# Tuning a minibinder against an HNH nuclease domain protein

The target is an HNH nuclease domain-containing protein from Mycoplasmopsis felis. Its largely helical binding site combines basic side chains with hydrophobic patches. All structures and outcomes here are computed predictions, plausible but untested by experiment.

Target sequence: MKINLDNALKLWRLRYGNESEIQDYTGKWIKRDHYEGSGISSDYVWNIDHLIPKSRGGGDNQDNLVICHVETNEEKADRTSWIGYDADGDWINLQINRKRIINQDTREVLYDPKWYKQKYRIQIRQTQQN

Starting binder, 63 residues: NNDDDDDEEDEAEIDAILDAASDRAFDLWMNDDDVSASNADPYFALRERFIELGLARWRARRR

Backbone model:
């Protein structure tokens, strides 16, 4: 799969619909039209990270792709435990746990690929009950 | 064999069907250069089709 502007915007549409700006899992603000490959330089530039790096067998499947601020991506790199920073510069102790990103101090789940599947899952269960 | 834990196994099998359908629809939609990012309808249509096929096969295996 090729990751370019068009494919990045497809992933954005799937994750966030028509939202023009959102906070990534650290709380940093990103703007849909500020994809790294768009040529725009700002404090809201985003790219696509691999939750499990390709060097560790990670693929380009939906569950392994994370939309995040370019600085969030750099803070993580290929690590599974790291320090990130929110929009105010406050640090967050982060870990990959069972294909999720969690705050290690609070145990809060900050990113879970299953969030993007829950809507359809509920629809399937409702139709099966009939 | 007689087994009353089928409900948890059924949920796991249905989850696997949903995951596979989503992955396949995503791969096809993402690699379709003719479909713009503003149009997610093909993704959801593909996903629905793959779920229907997976559920039909799953139901057939149960009987």
């Amino acid at each position: 799969m090729k990751i370019n502007l068009d494919n990045a915007l497809k992933l954005w549409r799937l994750r966030y619909g028509n939202e023009s700006e959102i906070q990534d899992y650290t709380g940093k603000w990103i703007k849909r039209d500020h994809y790294e490959g768009s040529g725009i330089s700002s404090d809201y530039v985003w790219n696509i990270d691999h939750l499990i790096p390709k060097s560790r067998g990670g693929g380009d499947n939906q569950d392994n792709l994370v939309i995040c601020h370019v600085e969030t991506n750099e803070e993580k790199a290929d690590r599974t435990s790291w320090i990130g920073y929110d929009a105010d510069g406050d640090w967050i102790n982060l870990q990959i746990n069972r294909k999720r990103i969690i705050n290690q101090d609070t145990r809060e789940v900050l990113y879970d690929p299953k969030w993007y599947k829950q809507k359809y899952r509920i629809q399937i269960r409702q139709t099966q009950q009939n | 064999n007689n087994d009353d834990d089928d409900d948890e196994e059924d949920e796991a099998e249905i989850d696997a069907i949903l995951d596979a359908a989503s992955d396949r629809a995503f791969d096809l939609w993402m690699n379709d250069d003719d479909v713009s990012a503003s149009n997610a309808d093909p993704y959801f249509a593909l996903r629905e089709r793959f779920i229907e096929l997976g559920l039909a096969r799953w139901r057939a295996r149960r009987r």

Initially, the binder's second helix pairs acidic residues with target K117, R121 and R125 and rests F26 against target L11, L14, Q62 and L65. The following loop meets target K10 and R13, and the third helix covers target Y120 and I124. Each mutant is compared with the parent sequence, the best design up to that point.

## L18T+W29Y

With L18T+W29Y, the modelled interface improves. Binder L18 packed against target R121, whereas the smaller threonine only grazes target K117. Y29 preserves tryptophan's packing on target K10 and L14, and binder S22 and D23 gain contacts with K117. Reduced bulk may let the helix settle closer, though neither substitution can be credited alone. This mutant becomes the parent sequence.

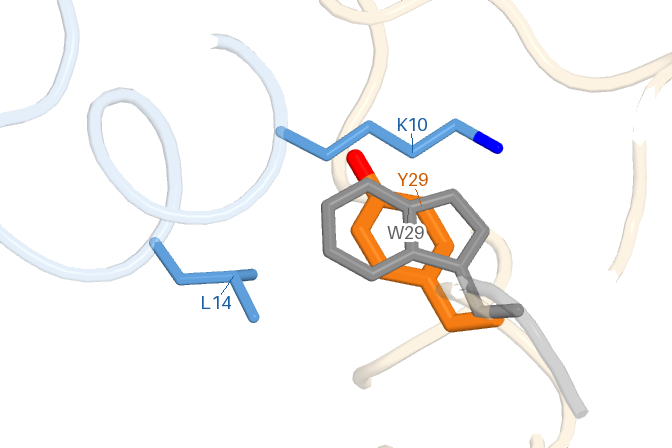
W29Y beside target K10 and L14, with the old side chain gray, the new one orange and target residues blue. The close-ups each come from a single predicted structure, whose polar contacts are dashed; the discussion ignores those that don't recur across predictions.

## F26L+A37L

F26L+A37L makes the modelled interface deteriorate sharply, leaving no reliable pose. Binder F26 lay among target residues including L11, L14 and L65, and A37 against target L9 and K10. Leucine may be too small for the first space or too large for the second. Both substitutions are discarded.

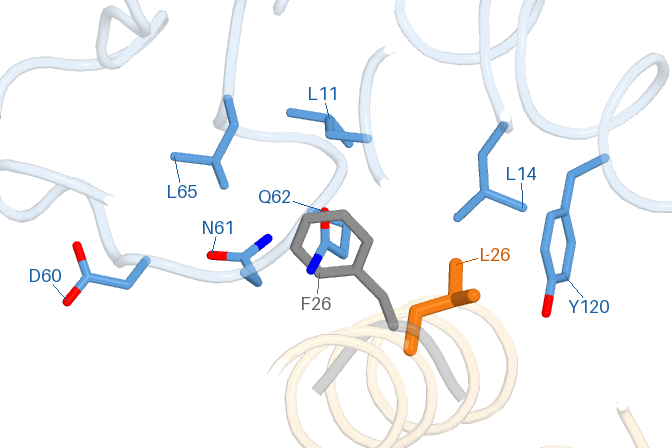
F26L with target L11, L14, Q62 and L65.

## S22D+M30E

A large deterioration follows S22D+M30E, and the model cannot place the binder confidently. Binder S22 touched target K117, while M30 lay against target M1, N7 and K10. Despite the nearby lysines, partly burying carboxylates probably costs too much in lost hydration. The parent sequence stands.

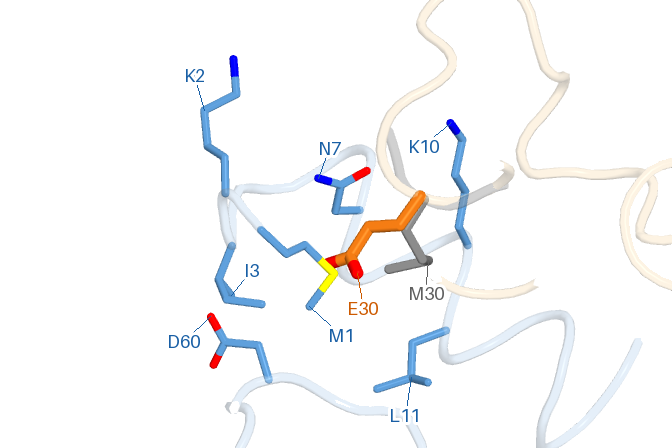
M30E, laid onto the earlier pose, near target M1, N7 and K10.

## F44H+R47M

The modelled interface improves with F44H+R47M. Histidine retains phenylalanine's packing on target Y120 and adds a hydrogen bond to it. Methionine also packs there, giving up arginine's hydrogen bond to the target K117 backbone. The pose shifts, bringing binder I14 onto target R121 and R125 and binder I17 onto target I124, while binder D23 leaves both target K117 and the like-charged D63. Removing a positive charge beside this basic helix may also help. Both substitutions enter the parent sequence.

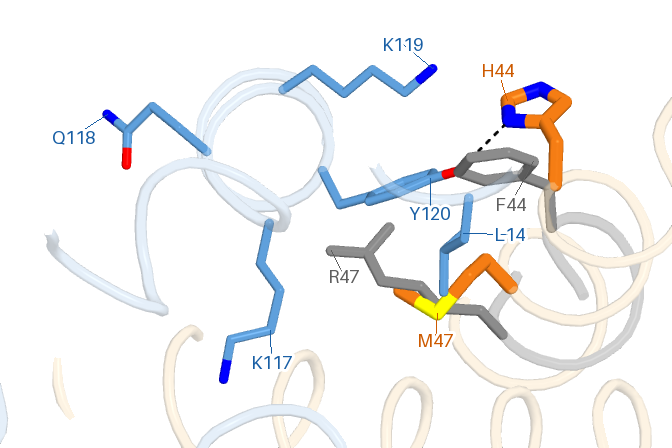
F44H and R47M around target K117 and Y120.

## V35A+R49Q

V35A+R49Q leaves the modelled interface essentially unchanged. Neither original side chain contacts the target steadily, nor does Q49, and A35 merely brushes target K10 and R13. Contacts with K10 rearrange without apparent net benefit, so the parent sequence is retained.

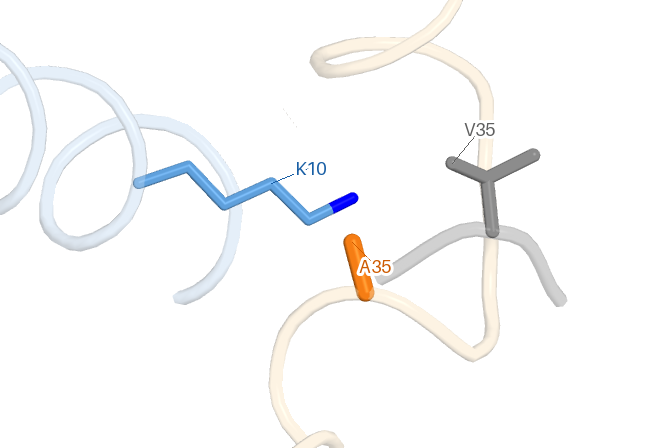
V35A near target K10, with the old binder laid onto the new pose.

## Y29M+A40K

The modelled interface holds steady under Y29M+A40K. Methionine still packs on target K10 but loses tyrosine's contact with target L14 and its hydrogen bond to the K10 backbone. Binder position 40 bonds to target R13 through its main chain, which lysine supplies as well as alanine. New contacts, including binder Y43 on target Y120, may offset the losses. Neither substitution is kept.

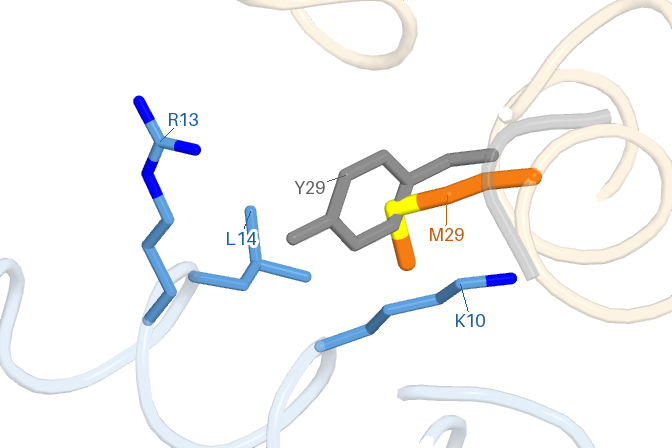
Y29M beside target K10, R13 and L14.

## Y29Q+M30Y

With Y29Q+M30Y, the modelled interface deteriorates severely and no dependable pose emerges. The original pair covered target N7, K10 and L14. Glutamine offers less nonpolar surface than tyrosine, and a rigid ring may not fit where flexible M30 did. Either could be responsible, and both are dropped.

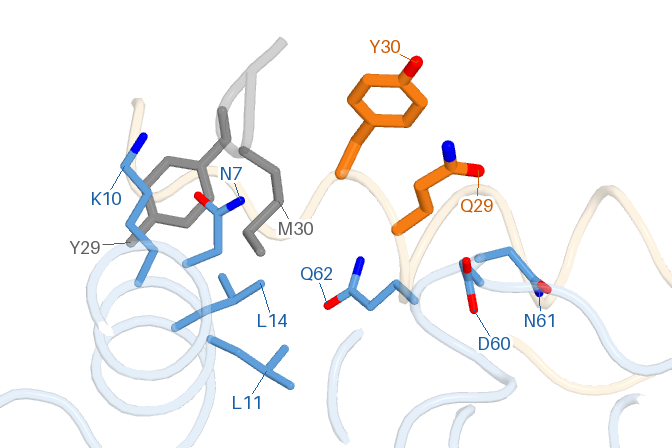
Y29Q and M30Y, laid onto the earlier pose, near target N7, K10 and L14.

## T18E+H44Q

T18E+H44Q brings a large deterioration. Binder T18 packed on target K117 and R121; glutamate forms salt bridges with target R121 and R125, but packing by binder I14 and I17 is lost. Q44 touches target Y120 without histidine's hydrogen bond. The new salt bridges apparently cannot repay these losses, and the parent sequence stays.

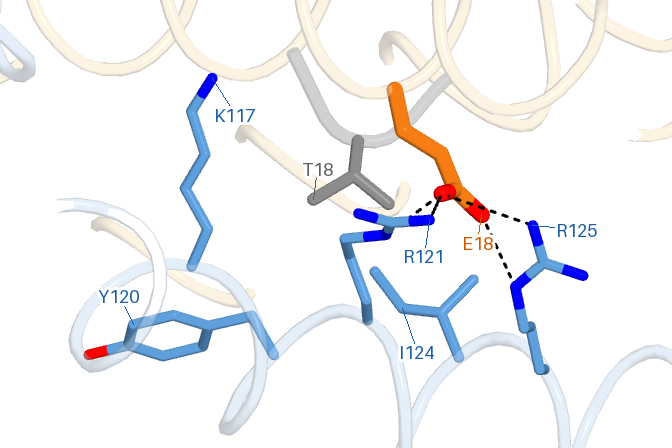
T18E among target K117, R121, I124 and R125.

## Y29V+D33Q

Y29V+D33Q makes little difference to the modelled interface. Valine loses tyrosine's packing on target K10 and L14 but keeps the main-chain hydrogen bond to K10. Glutamine gives up binder D33's salt bridge to that lysine. Neither the ring nor the salt bridge therefore seems essential. The mutant is not adopted.

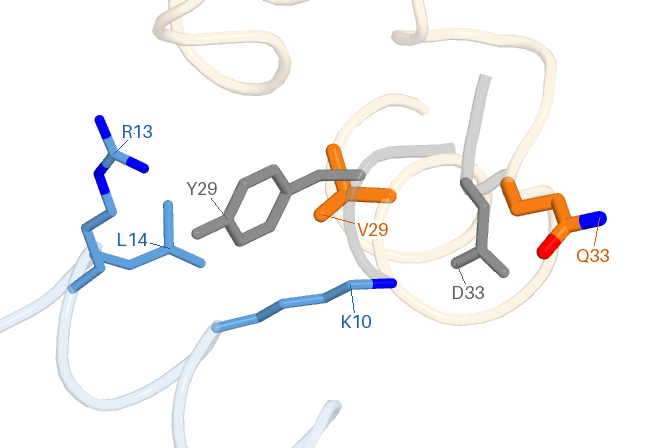
Y29V and D33Q near target K10, R13 and L14.

## Y29W+M47R

Restoring two starting residues with Y29W+M47R makes the modelled interface deteriorate greatly. Tryptophan extends tyrosine's packing to target R13, while arginine trades methionine's contact with target Y120 for a hydrogen bond to the target K117 backbone. The pose shifts, binder I14 loses its packing, and binder D23 again approaches target D63. This reversal suggests that M47 supports the more favorable pose, although tryptophan may share the blame. Both reversions are rejected.

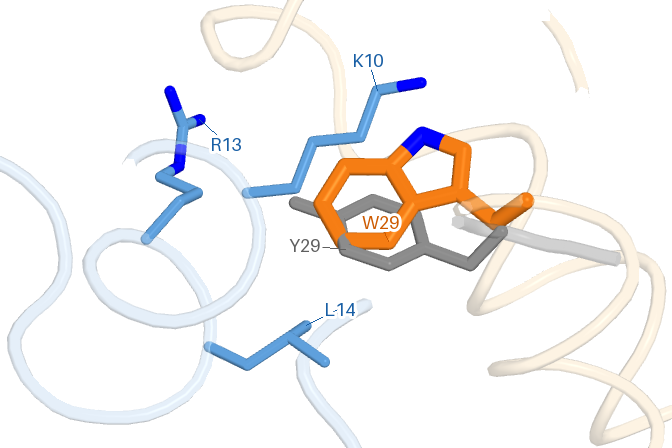
Y29W against target K10, R13 and L14.

## D23L+R59G

The modelled interface deteriorates markedly with D23L+R59G. Leucine packs on target N61, which aspartate only skimmed, and glycine removes a glancing contact with target T127. The pose moves, and binder Y29 and D33 lose bonds to target K10. These local changes explain little, though glycine may destabilize the third helix. The parent sequence remains.

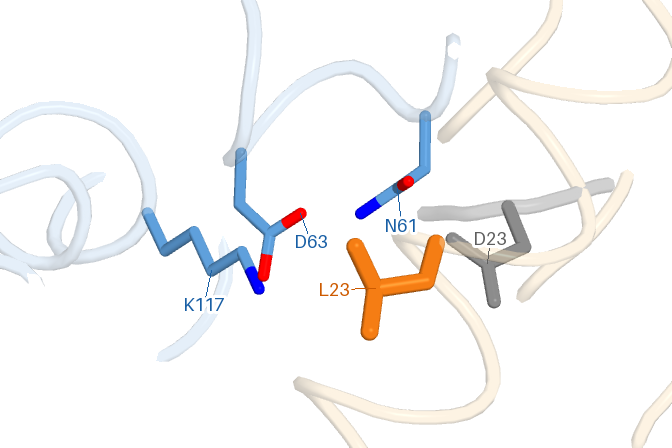
D23L near target N61, D63 and K117.

## Y29W+H44F

Y29W+H44F causes a steep deterioration. Tryptophan again adds packing on target R13, but phenylalanine cannot form histidine's hydrogen bond and scarcely reaches target Y120. Binder loop contacts around target K10 and R13 also rearrange. Losing the Y120 bond is a plausible cause, but so is the larger ring at position 29. Neither is carried forward.

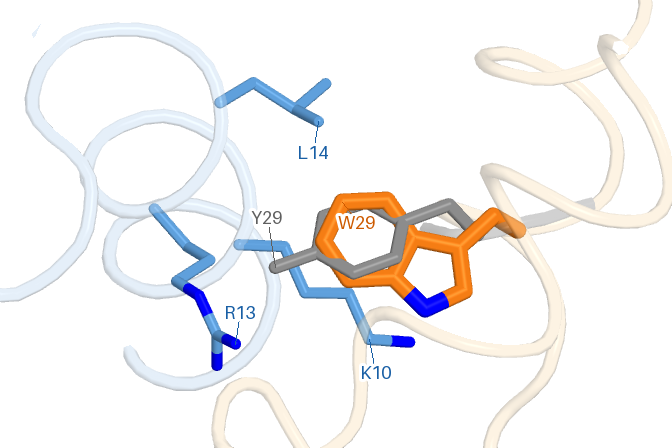
Y29W alongside target K10, R13 and L14.

## E11D+D15N

With E11D+D15N, the modelled interface deteriorates, though not drastically. The shorter D11 keeps a salt bridge to target R125, whereas neutral N15 replaces a salt bridge to target R121 with a hydrogen bond. Binder Y29 also loses its main-chain bond to target K10. Weaker charge complementarity probably contributes, and the parent sequence keeps its original acids.

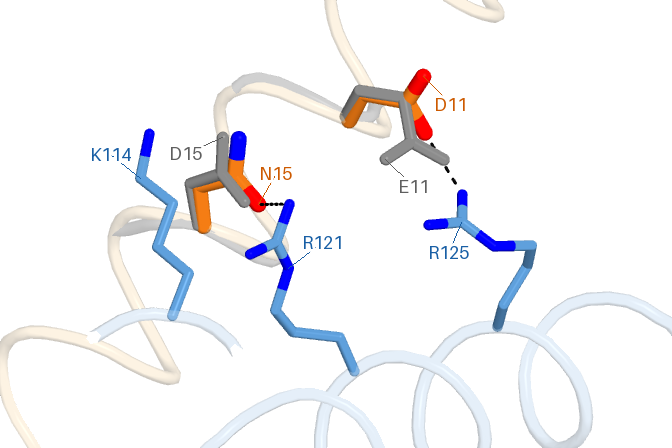
E11D and D15N facing target K114, R121 and R125.

## T18D+R62H

A pronounced deterioration accompanies T18D+R62H. Aspartate makes only marginal contact with target Y120 and R121, where threonine packed on target K117 and R121. Histidine loses binder R62's hydrogen bond to target Q128. As with E18, binder I14 and I17 lose packing, hinting that an acid at position 18 disturbs its neighbors. The mutant is set aside.

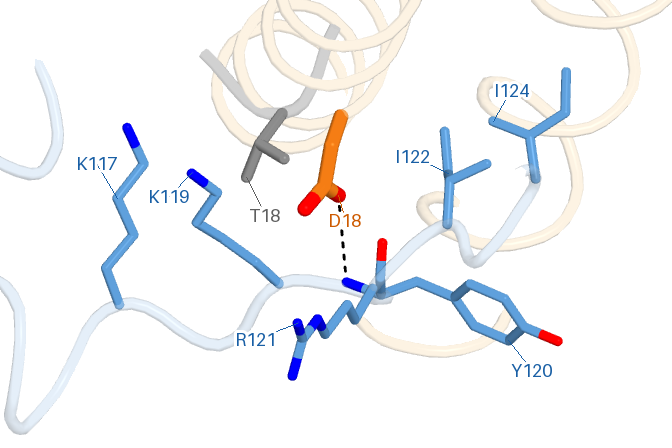
T18D near target K117, Y120, R121 and I124.

## M30D+H44L

Under M30D+H44L, the modelled interface deteriorates heavily and the binder's placement becomes uncertain. Aspartate puts a short, charged group where methionine packed on target N7 and K10, and leucine cannot hydrogen-bond to target Y120 as histidine did. Either loss could suffice, so the parent sequence keeps M30 and H44.

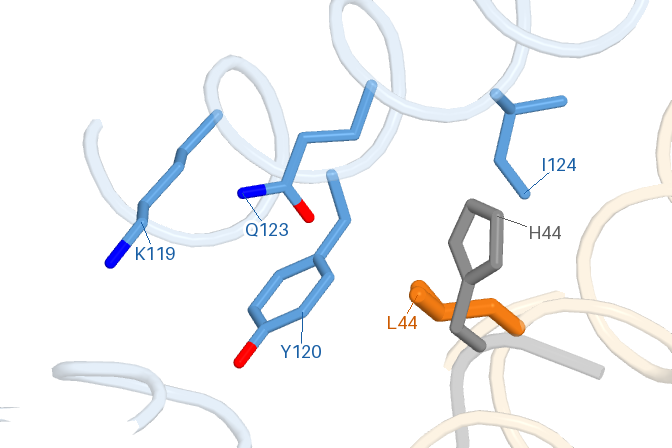
H44L beside target Y120, Q123 and I124.

## V35A+S38D

V35A+S38D improves the modelled interface. Neither position had a steady contact in the parent sequence. Now A35 grazes target K10, and the D38 main chain bonds to target R13. Binder M30, D32 and A37 gain contacts with target N7, K10 and L9, respectively, although the D33 salt bridge disappears. Since V35A changed little alongside R49Q, S38D is the likelier contributor, perhaps by drawing the loop toward this basic surface. This mutant becomes the parent sequence.

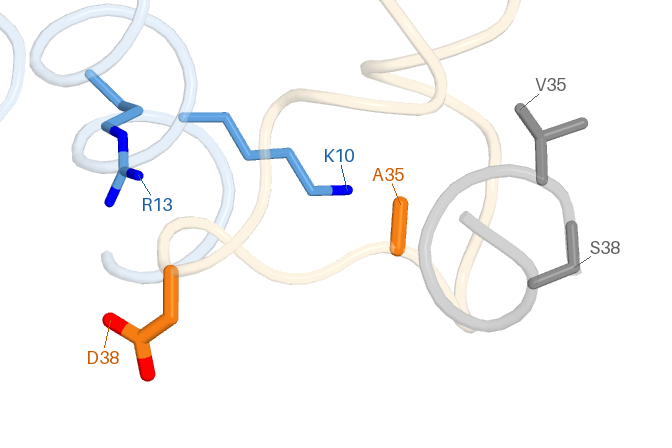
V35A and S38D near target K10 and R13, with the old binder laid onto the new pose.

## I14W+A35Y

The modelled interface deteriorates substantially with I14W+A35Y. Isoleucine fitted among target R121, I124 and R125, whereas tryptophan contacts target I124 and Q128. Tyrosine loses alanine's light touch on target K10. Binder E11 and D15 lose salt bridges to target R121 and K114, suggesting that the bulky indole displaces the helix. Both substitutions are discarded.

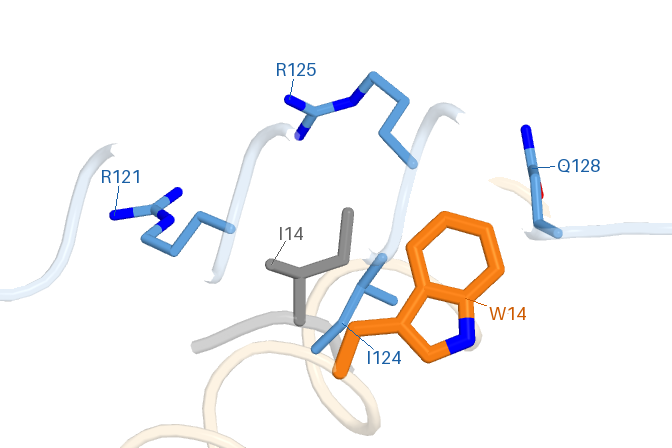
I14W among target R121, I124, R125 and Q128.

## What the target wants from a binder

The best design carries L18T+W29Y+V35A+S38D+F44H+R47M. Its modelled interface is greatly improved over the start and is predicted with confidence.

Final binder: NNDDDDDEEDEAEIDAITDAASDRAFDLYMNDDDASADNADPYHALMERFIELGLARWRARRR

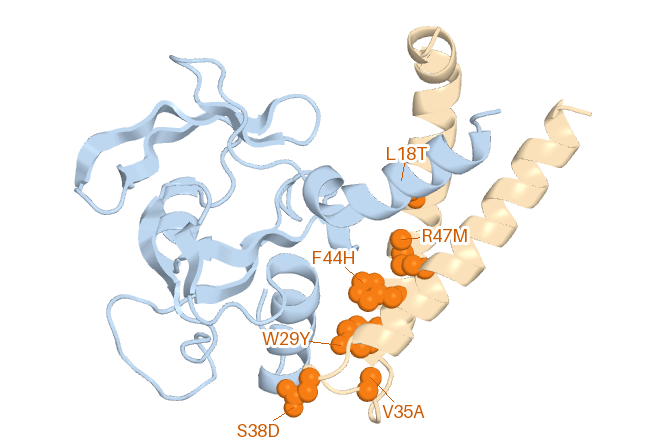
The final complex, with the target pale blue, the binder pale orange and side chains that differ from the start as orange spheres.

Because substitutions came in pairs, individual preferences remain inferences. Along the target's basic helix, the predictions favor acids at binder positions 11, 15 and 19, facing target K114, K117, R121 and R125. Beside them belong compact, uncharged side chains: I14, I17 and T18. Target Y120 favors a hydrogen-bonding histidine at binder position 44 and nonpolar packing from M47 and I51, while binder W58 and R62 meet target Q128.

Across the site, the predictions favor aromatic binder F26 and Y43 against target L14 and Q62, and flexible M30 against target N7 and K10. Position 29 tolerates tyrosine, methionine or valine. The binder loop holds target K10 and R13 mainly through its backbone, with small residues at 35 and 37 and aspartate at 38.

The predictions argue against acids at binder positions 18, 22 and 30, tryptophan at 14 or 29, arginine at 47 and glycine in the third helix. Even on this basic surface, they favor added charge only where it leaves the packing intact.